Researcher: The target is SiaC, a biofilm regulation phosphoprotein from Betaproteobacteria. The site spans helices and neighbouring loops.

Target sequence: MQDIHLTGTTSTPAIDTDWTSGRVSLRGDSYPEDAFEFFDPLLTWISRYLAEAQAPLTLDLSLLYINTSSIRMLMDLFDEMEAAHQAGKTVSLTWHYDAENERVAELAEEFREDCSFPFAVLKRAG

Starting antibody Fv: VH: QVQLVQSGAEVKKPGASVKVSCKASGYTFTEYEMHWVRQAPGQGLEWMGYIILAMGAASYHQNFKDRVTMTRDTSISTAYMELSRLRSDDTAVYYCARDGLVKHAFFTFDIWGQGTTVTVSS VL: DIVMSQSPSSLSASVGDRVTITCKSSQSIASSFRGRNFLAWYQQKPGKSPKLLIYWASNRESGVPDRFSGSGSGTDFTLTISSLQPEDFATYYCQQVYYGYTFGQGTKLEIK

Computed backbone of the complex, before any changes:
Amino acid sequence: MQDIHLTGTTSTPAIDTDWTSGRVSLRGDSYPEDAFEFFDPLLTWISRYLAEAQAPLTLDLSLLYINTSSIRMLMDLFDEMEAAHQAGKTVSLTWHYDAENERVAELAEEFREDCSFPFAVLKRAG
Amino acid sequence: QVQLVQSGAEVKKPGASVKVSCKASGYTFTEYEMHWVRQAPGQGLEWMGYIILAMGAASYHQNFKDRVTMTRDTSISTAYMELSRLRSDDTAVYYCARDGLVKHAFFTFDIWGQGTTVTVSS
Amino acid sequence: DIVMSQSPSSLSASVGDRVTITCKSSQSIASSFRGRNFLAWYQQKPGKSPKLLIYWASNRESGVPDRFSGSGSGTDFTLTISSLQPEDFATYYCQQVYYGYTFGQGTKLEIK
């Protein structure tokens, strides 16, 4: 599976995947004009990894502003990770937030409450 | 109390522009997105687009992209929708609506303005 | 663009009747894994703004009477009013919120 390496823009996060290690990172702001189109390659990559790879999947999020359409896509992603967890796959997520961005921290905590796999919400060292 | 109060009715001629305001109170304005929806007489609801109030970035339905501009002034908690090159079929009630609360009501319009009637006639 | 089709376009009913309104999307609005359905229902009375009734196809908004219920998944959705009251005569709209935002054309419910 070909890895994803996207440089972030003003409105879209940077995305990096590594099939060998099972690590995925998203960094920056997310308010793409078409969130489904933007996130579809990542959702496809993760689905293939969970179906084919034996190693753990690890997500690292450092998202600043996230619009509602991007939240919709993250809900789909986290639902897939939860389903994999229930099927015995090793999945984990760490969400780093900036101290001045309490709304992102509140959002991340709400997602954490809905998931049973390891999901950490951590303040970024300043 | 949470509310959205819109500017008053407008009468315009074809080719003109209209700018409708929507003032929010009772909540933190920049934590939400503001949507605009219109309704022609006797017709259904038509989504026009939205603005990310914190960032000022807007996204428009393809039917309006060439004619609509959505802006805001965060110092007075007010969103604006401007529609240019008006035609008679732009006669409608224009609503602002807030996207819902985090967790339960994501992706729904839980609070609506009272509506602004725009009449376009020669 | 995704199309949302409501049926019927209008109906007449009496107080106490059970009423069913349907909404069909041109493609699935369910999430891939949990089947979460990104559909809302709104009520609009003449001269008033729409009011949210149901979110995520089946969850009742706070303050909405128990007689309103939503069901369905994927492409086919239903709003049911179990015992119609005088204040329920209105126009009802479904809305998909997965691929952007699209309203159905509305269903007008009139008193018989």

Modeller: All structures and binding outcomes here are predicted, not measured. Binder residues carry HC or LC for heavy or light chain, numbered sequentially along each; unprefixed residues are SiaC's.

Researcher: HC M55 and HC A57 touch Y31, the former also Y65, and LC F33 touches D79. Up, down or flat: how does HC M55→D + HC A57→V + LC F33→D affect predicted binding?

Modeller: Sharply down. No reliable pose emerges, so repulsion between the new aspartates and this acidic surface is only a guess.

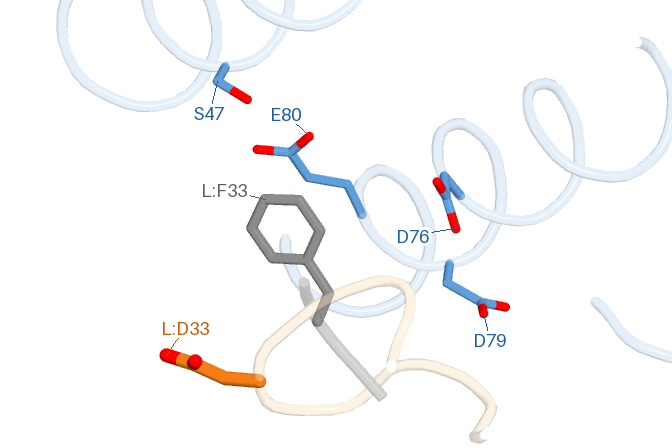
LC F33→D, old side chain gray and new orange, with SiaC's D76, D79 and E80 in blue. Throughout, dashed lines are the polar contacts of just the one model drawn; the text goes by what most predictions agree on, which may be fewer bonds.

Researcher: LC R34 meets D79, LC F38 grazes R72, and LC Y99 meets F36. How does LC R34→Y + LC F38→Y + LC Y99→T change affinity?

Modeller: The prediction lowers it. LC Y38 hydrogen-bonds to D76, but LC T99 leaves F36, and LC Y98 and LC Y101 lose bonds to D76 and R72, probably outweighing that gain.

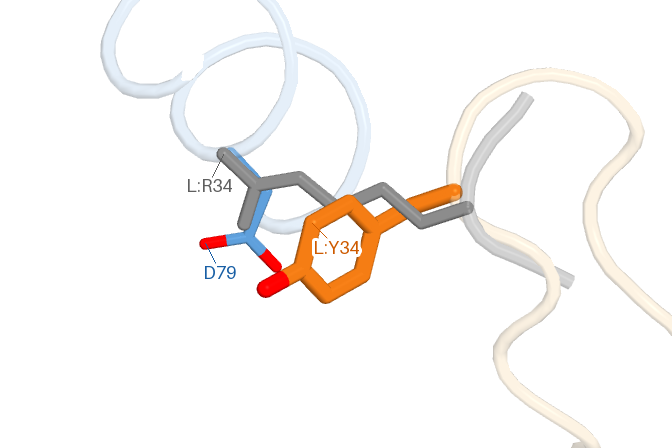
LC R34→Y beside D79.

Researcher: HC F107 lies against T68, I71, R72 and M75. Is HC M55→F + HC A57→V + HC F107→Q + LC F33→H predicted to bind more strongly?

Modeller: No, it appears comparable. HC Q107 disengages, perhaps offset by LC H33 bonding to E80 and HC D99 pairing with R72.

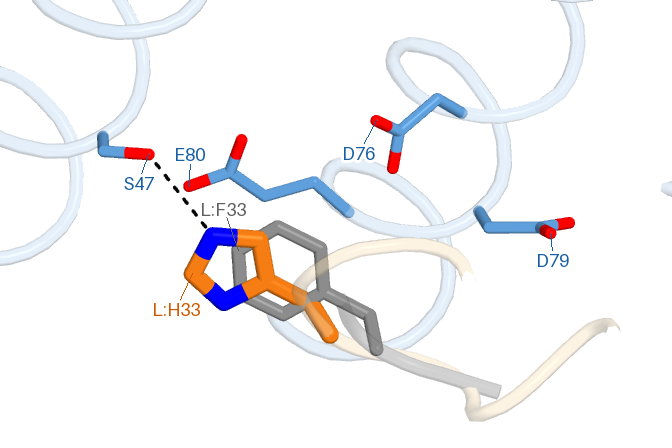
LC F33→H near D76, D79 and E80.

Researcher: HC I52 touches Y31, Y65 and N67, LC S31 skims D76 and D79, and LC Y99 meets F36. Up, down or flat for HC I52→F + LC S31→Y + LC Y99→R?

Modeller: Predicted binding goes up, making this the parent sequence. HC F52 adds I66, LC Y31 hydrogen-bonds to D40 and T44, and LC R99 keeps F36 while salt-bridging D34. Larger side chains plausibly fill the interface better, though none earns sole credit.

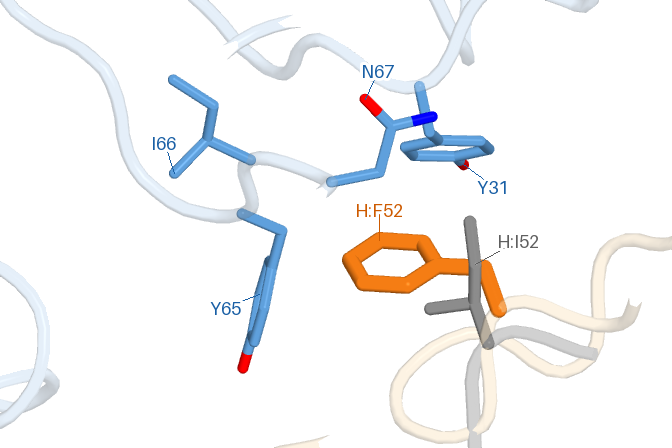
HC I52→F with Y31, Y65, I66 and N67.

Researcher: HC A58 has no stable contact. How does HC F52→S + HC A58→N + LC Y31→W, which also replaces those new aromatics, change affinity?

Modeller: It is expected to fall. The pose shifts, with LC W31 over M75 and F111. HC S52 only hydrogen-bonds to Y65, probably a poor substitute for a ring's packing.

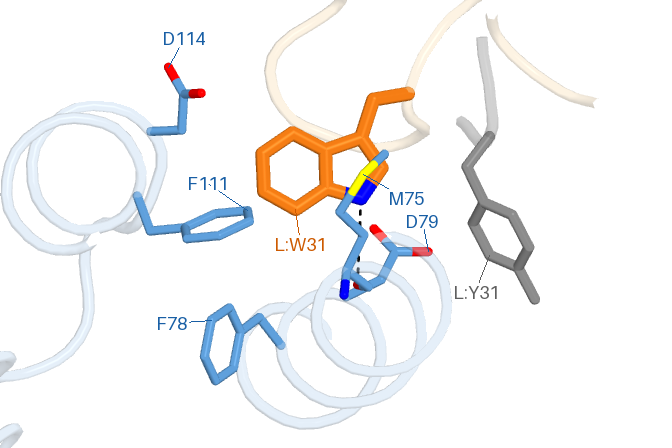
LC Y31→W near M75, D79, F111 and D114.

Researcher: LC F38 touches R72 and D76, LC W56 touches M75, and LC R99 pairs with D34. Is LC F38→Q + LC W56→F + LC R99→F predicted to bind more strongly?

Modeller: No, more weakly. The binder moves, LC F56 misses M75, and LC F99 keeps F36 without the salt bridge. Both losses may matter.

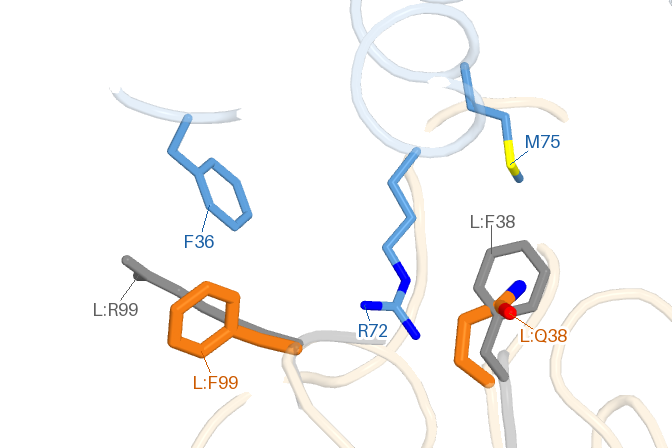
LC R99→F + LC F38→Q with F36, R72 and M75.

Researcher: HC L101 touches T68 and I71, HC V102 grazes R103 and E110, and LC R36 salt-bridges D79. Up, down or flat for HC L101→E + HC V102→P + LC R36→K?

Modeller: Flat, as modelled. HC E101 only brushes R103 and LC K36 lets go, but HC P102 reaches L107 and LC R34 reaches D114, possibly compensating.

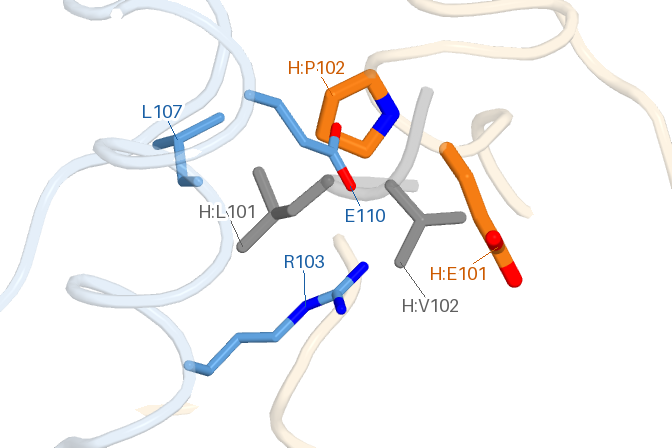
HC L101→E + HC V102→P near R103, L107 and E110.

Researcher: HC E31 pairs with R103, as LC R99 does with D34. How does HC E31→R + HC L101→I + LC R99→D change affinity?

Modeller: Computed affinity drops steeply. Both salt bridges vanish, and HC I101 meets R103 in a shifted pose. The reversed charges probably repel their former partners.

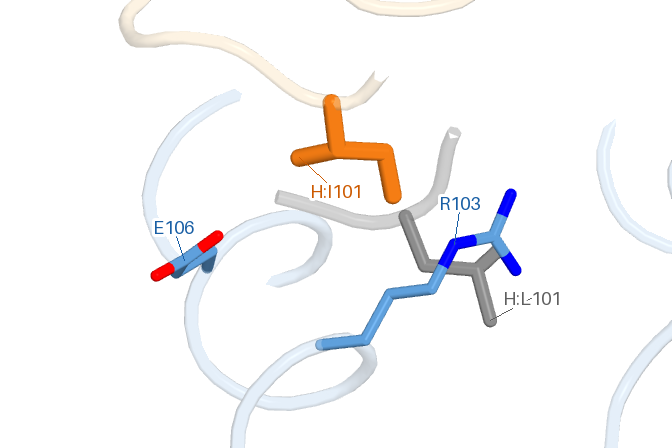
HC L101→I near R103 and E106.

Researcher: HC S59 grazes E33, LC F38 touches R72 and D76, and LC Y98 rests on F36. Is HC S59→G + LC F38→N + LC Y98→K predicted to bind more strongly?

Modeller: No, it appears comparable. The replacements make little contact, but the binder resettles with LC Y31 against M75 and D79, which may balance that.

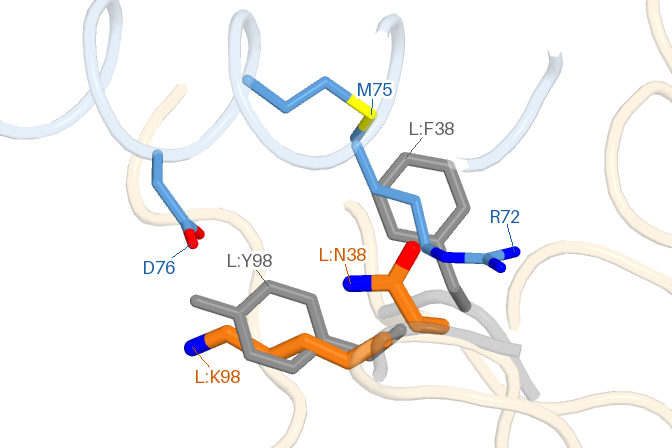
LC Y98→K + LC F38→N with R72, M75 and D76.

Researcher: HC M55 touches Y31 and Y65, HC V102 skims R103 and E110, LC R34 skims A83, and LC N37 has no steady partner. Up, down or flat for HC M55→K + HC V102→E + LC R34→K + LC N37→S?

Modeller: Up, by prediction, so this becomes the parent sequence. HC K55 keeps both tyrosines and salt-bridges D29; lysine's hydrocarbon stem and charged tip seem suited there. LC K34 reaching D114 and LC F33 settling onto M75, F78 and F111 may also contribute.

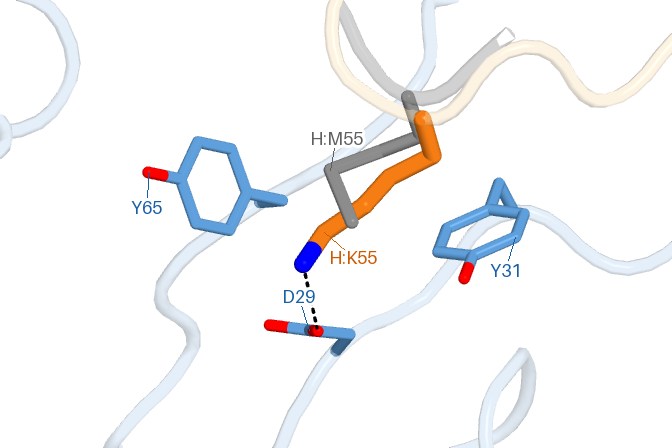
HC M55→K with D29, Y31 and Y65.

Researcher: HC A57 touches Y31, HC S59 grazes E33, and HC K103 holds E110 and D114. How does HC A57→I + HC S59→E + HC K103→S change affinity?

Modeller: The prediction lowers it. HC S103 loses both partners, and HC E59 puts an acid against E33; either could hurt.

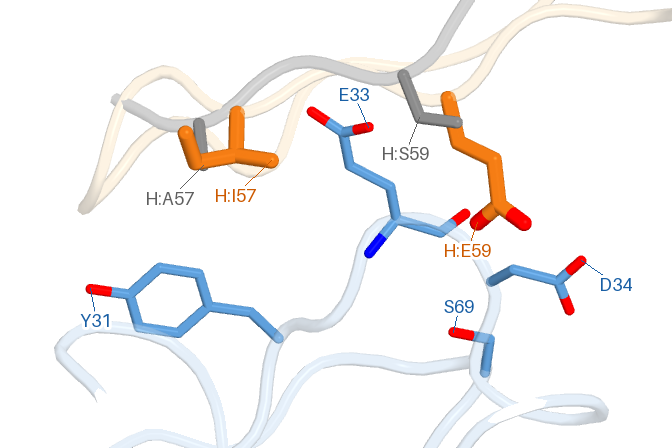
HC S59→E + HC A57→I near Y31, E33 and D34.

Researcher: Alongside HC K103's contacts, HC F107 covers T68, I71, R72 and M75, and LC K34 bonds to D79 and D114. Is HC K103→Y + HC F107→E + LC K34→S predicted to bind more strongly?

Modeller: No, about equally. HC Y103 spreads across M75, L107 and F111, HC E107 salt-bridges R72, and LC S34 bonds to D76. LC F33 leaving M75 and F78 may cancel those gains.

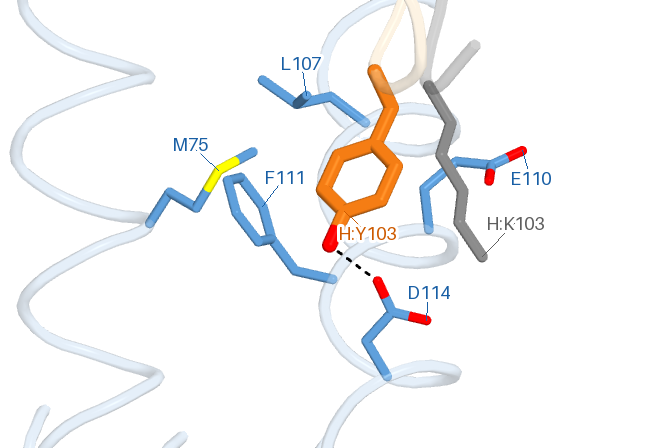
HC K103→Y with M75, L107, E110, F111 and D114.

Researcher: HC A57 touches Y31, HC G100 brushes T68, LC F33 nestles among M75, F78 and F111, and LC K34 holds D79 and D114. Up, down or flat for HC A57→L + HC G100→V + LC F33→Y + LC K34→R?

Modeller: Down, as modelled. LC Y33 moves to D79 and E82, LC R34 pairs with D79, and HC V100 finds no partner. Hydrophobic packing lost with little replacement may explain it.

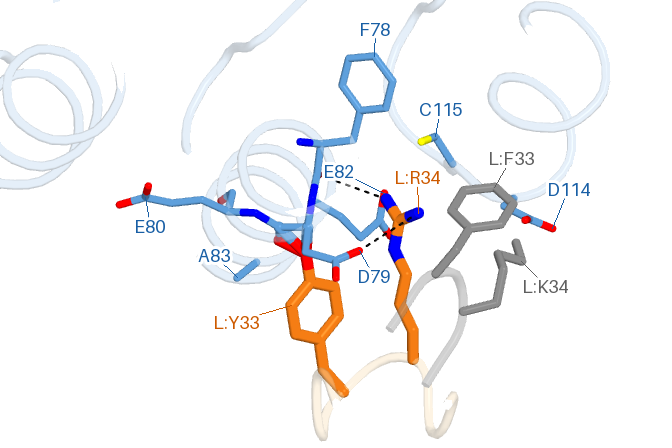
LC F33→Y + LC K34→R near F78, D79, E82 and D114.

Researcher: HC K55 pairs with D29, LC F38 touches R72 and M75, and LC Y98 touches F36. How does HC K55→Y + LC F38→W + LC Y98→Q change affinity?

Modeller: It is predicted to fall greatly. HC Y55 trades the salt bridge for a hydrogen bond, LC W38 leaves R72, and LC Q98 leaves F36. These losses hardly explain so large a drop.

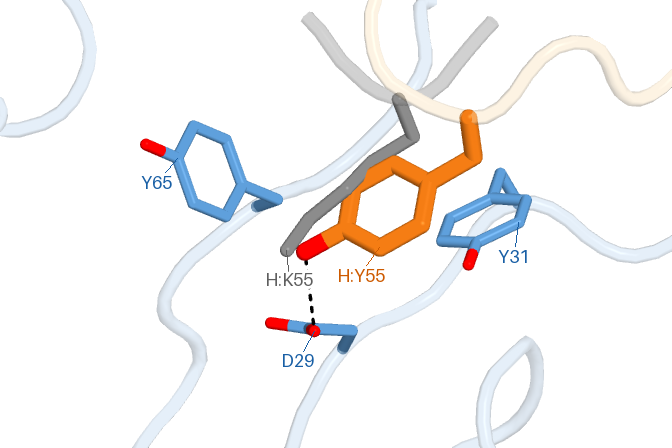
HC K55→Y with D29, Y31 and Y65.

Researcher: HC E31 salt-bridges R103, HC A105 lacks a stable contact, and LC F33 sits against M75, F78 and F111. Is HC E31→D + HC A105→L + LC F33→T predicted to bind more strongly?

Modeller: Yes, and this variant becomes the parent sequence. HC L105 covers M75, E110 and F111, LC T33 hydrogen-bonds to D79, and HC D31 touches R103 without the bridge. Leucine seemingly takes over the hydrophobic patch while threonine suits its acidic edge.

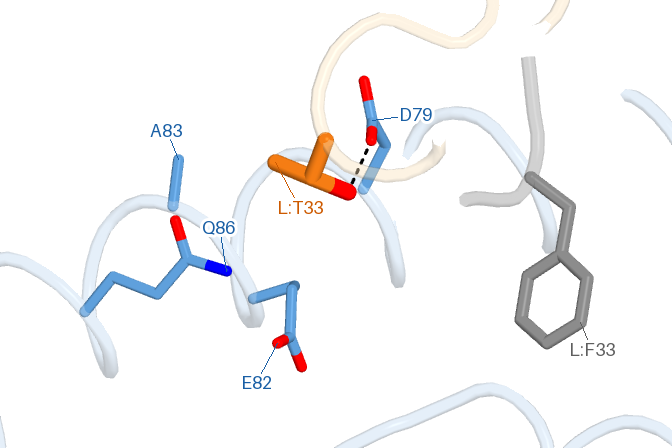
LC F33→T with D79, E82 and A83.

Researcher: HC Y50 hydrogen-bonds to N67 and LC Y101 to R72, while HC K55 pairs with D29. Up, down or flat for HC Y50→H + HC K55→L + LC Y101→F?

Modeller: Far down, by prediction. HC L55 still lies against Y31 and Y65, but those polar links all disappear, suggesting that they matter collectively.

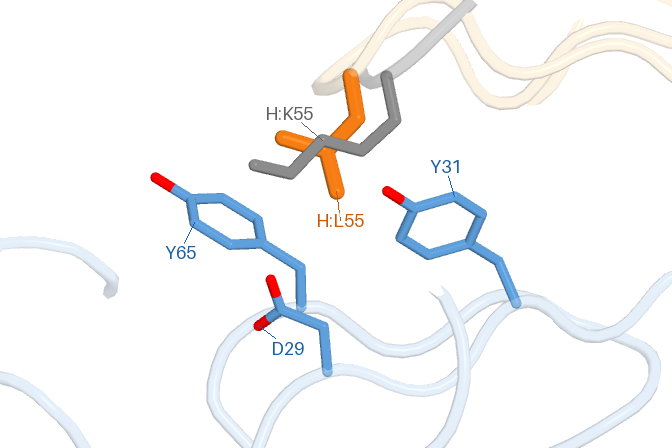
HC K55→L with D29, Y31 and Y65.

Researcher: Which design is best overall?

Modeller: The parent sequence that combines the three improving variants, predicted to bind far better than the start: VH: QVQLVQSGAEVKKPGASVKVSCKASGYTFTDYEMHWVRQAPGQGLEWMGYIFLAKGAASYHQNFKDRVTMTRDTSISTAYMELSRLRSDDTAVYYCARDGLEKHLFFTFDIWGQGTTVTVSS VL: DIVMSQSPSSLSASVGDRVTITCKSSQSIAYSTKGRSFLAWYQQKPGKSPKLLIYWASNRESGVPDRFSGSGSGTDFTLTISSLQPEDFATYYCQQVYRGYTFGQGTKLEIK

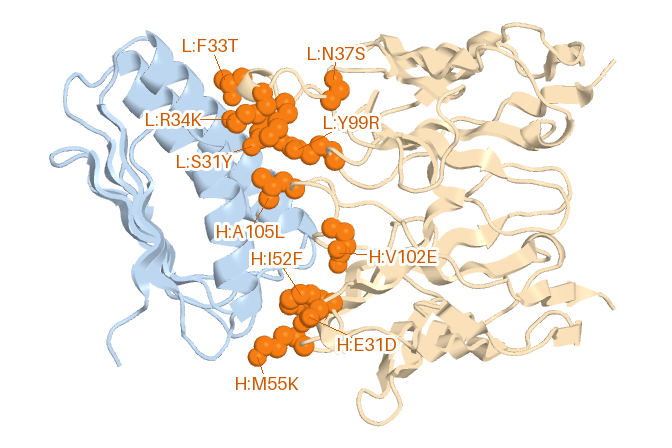
The final complex, SiaC pale blue and binder pale orange, with side chains differing from the start as orange spheres.

Researcher: What does SiaC want from a binder?

Modeller: Mutations come in groups, so individual preferences are inferences. At the target's loops, the predictions favor an aromatic at HC 52 against Y31 and Y65, and lysine at HC 55 reaching D29. Along the helices, they favor leucine at HC 105 over M75 and F111, tyrosine at LC 31, a small hydroxyl at LC 33 for D79, and arginine at LC 99, which ends up beside F36 and paired with D76. They also favor keeping the hydrogen bonds from HC Y50 to N67 and LC Y101 to R72; HC E33, never mutated, holds T68.

They disfavor charge reversals at HC 31 and LC 99, aspartates at HC 55 and LC 33, shrinking HC 52, and giving up polar links or hydrophobic packing without a replacement.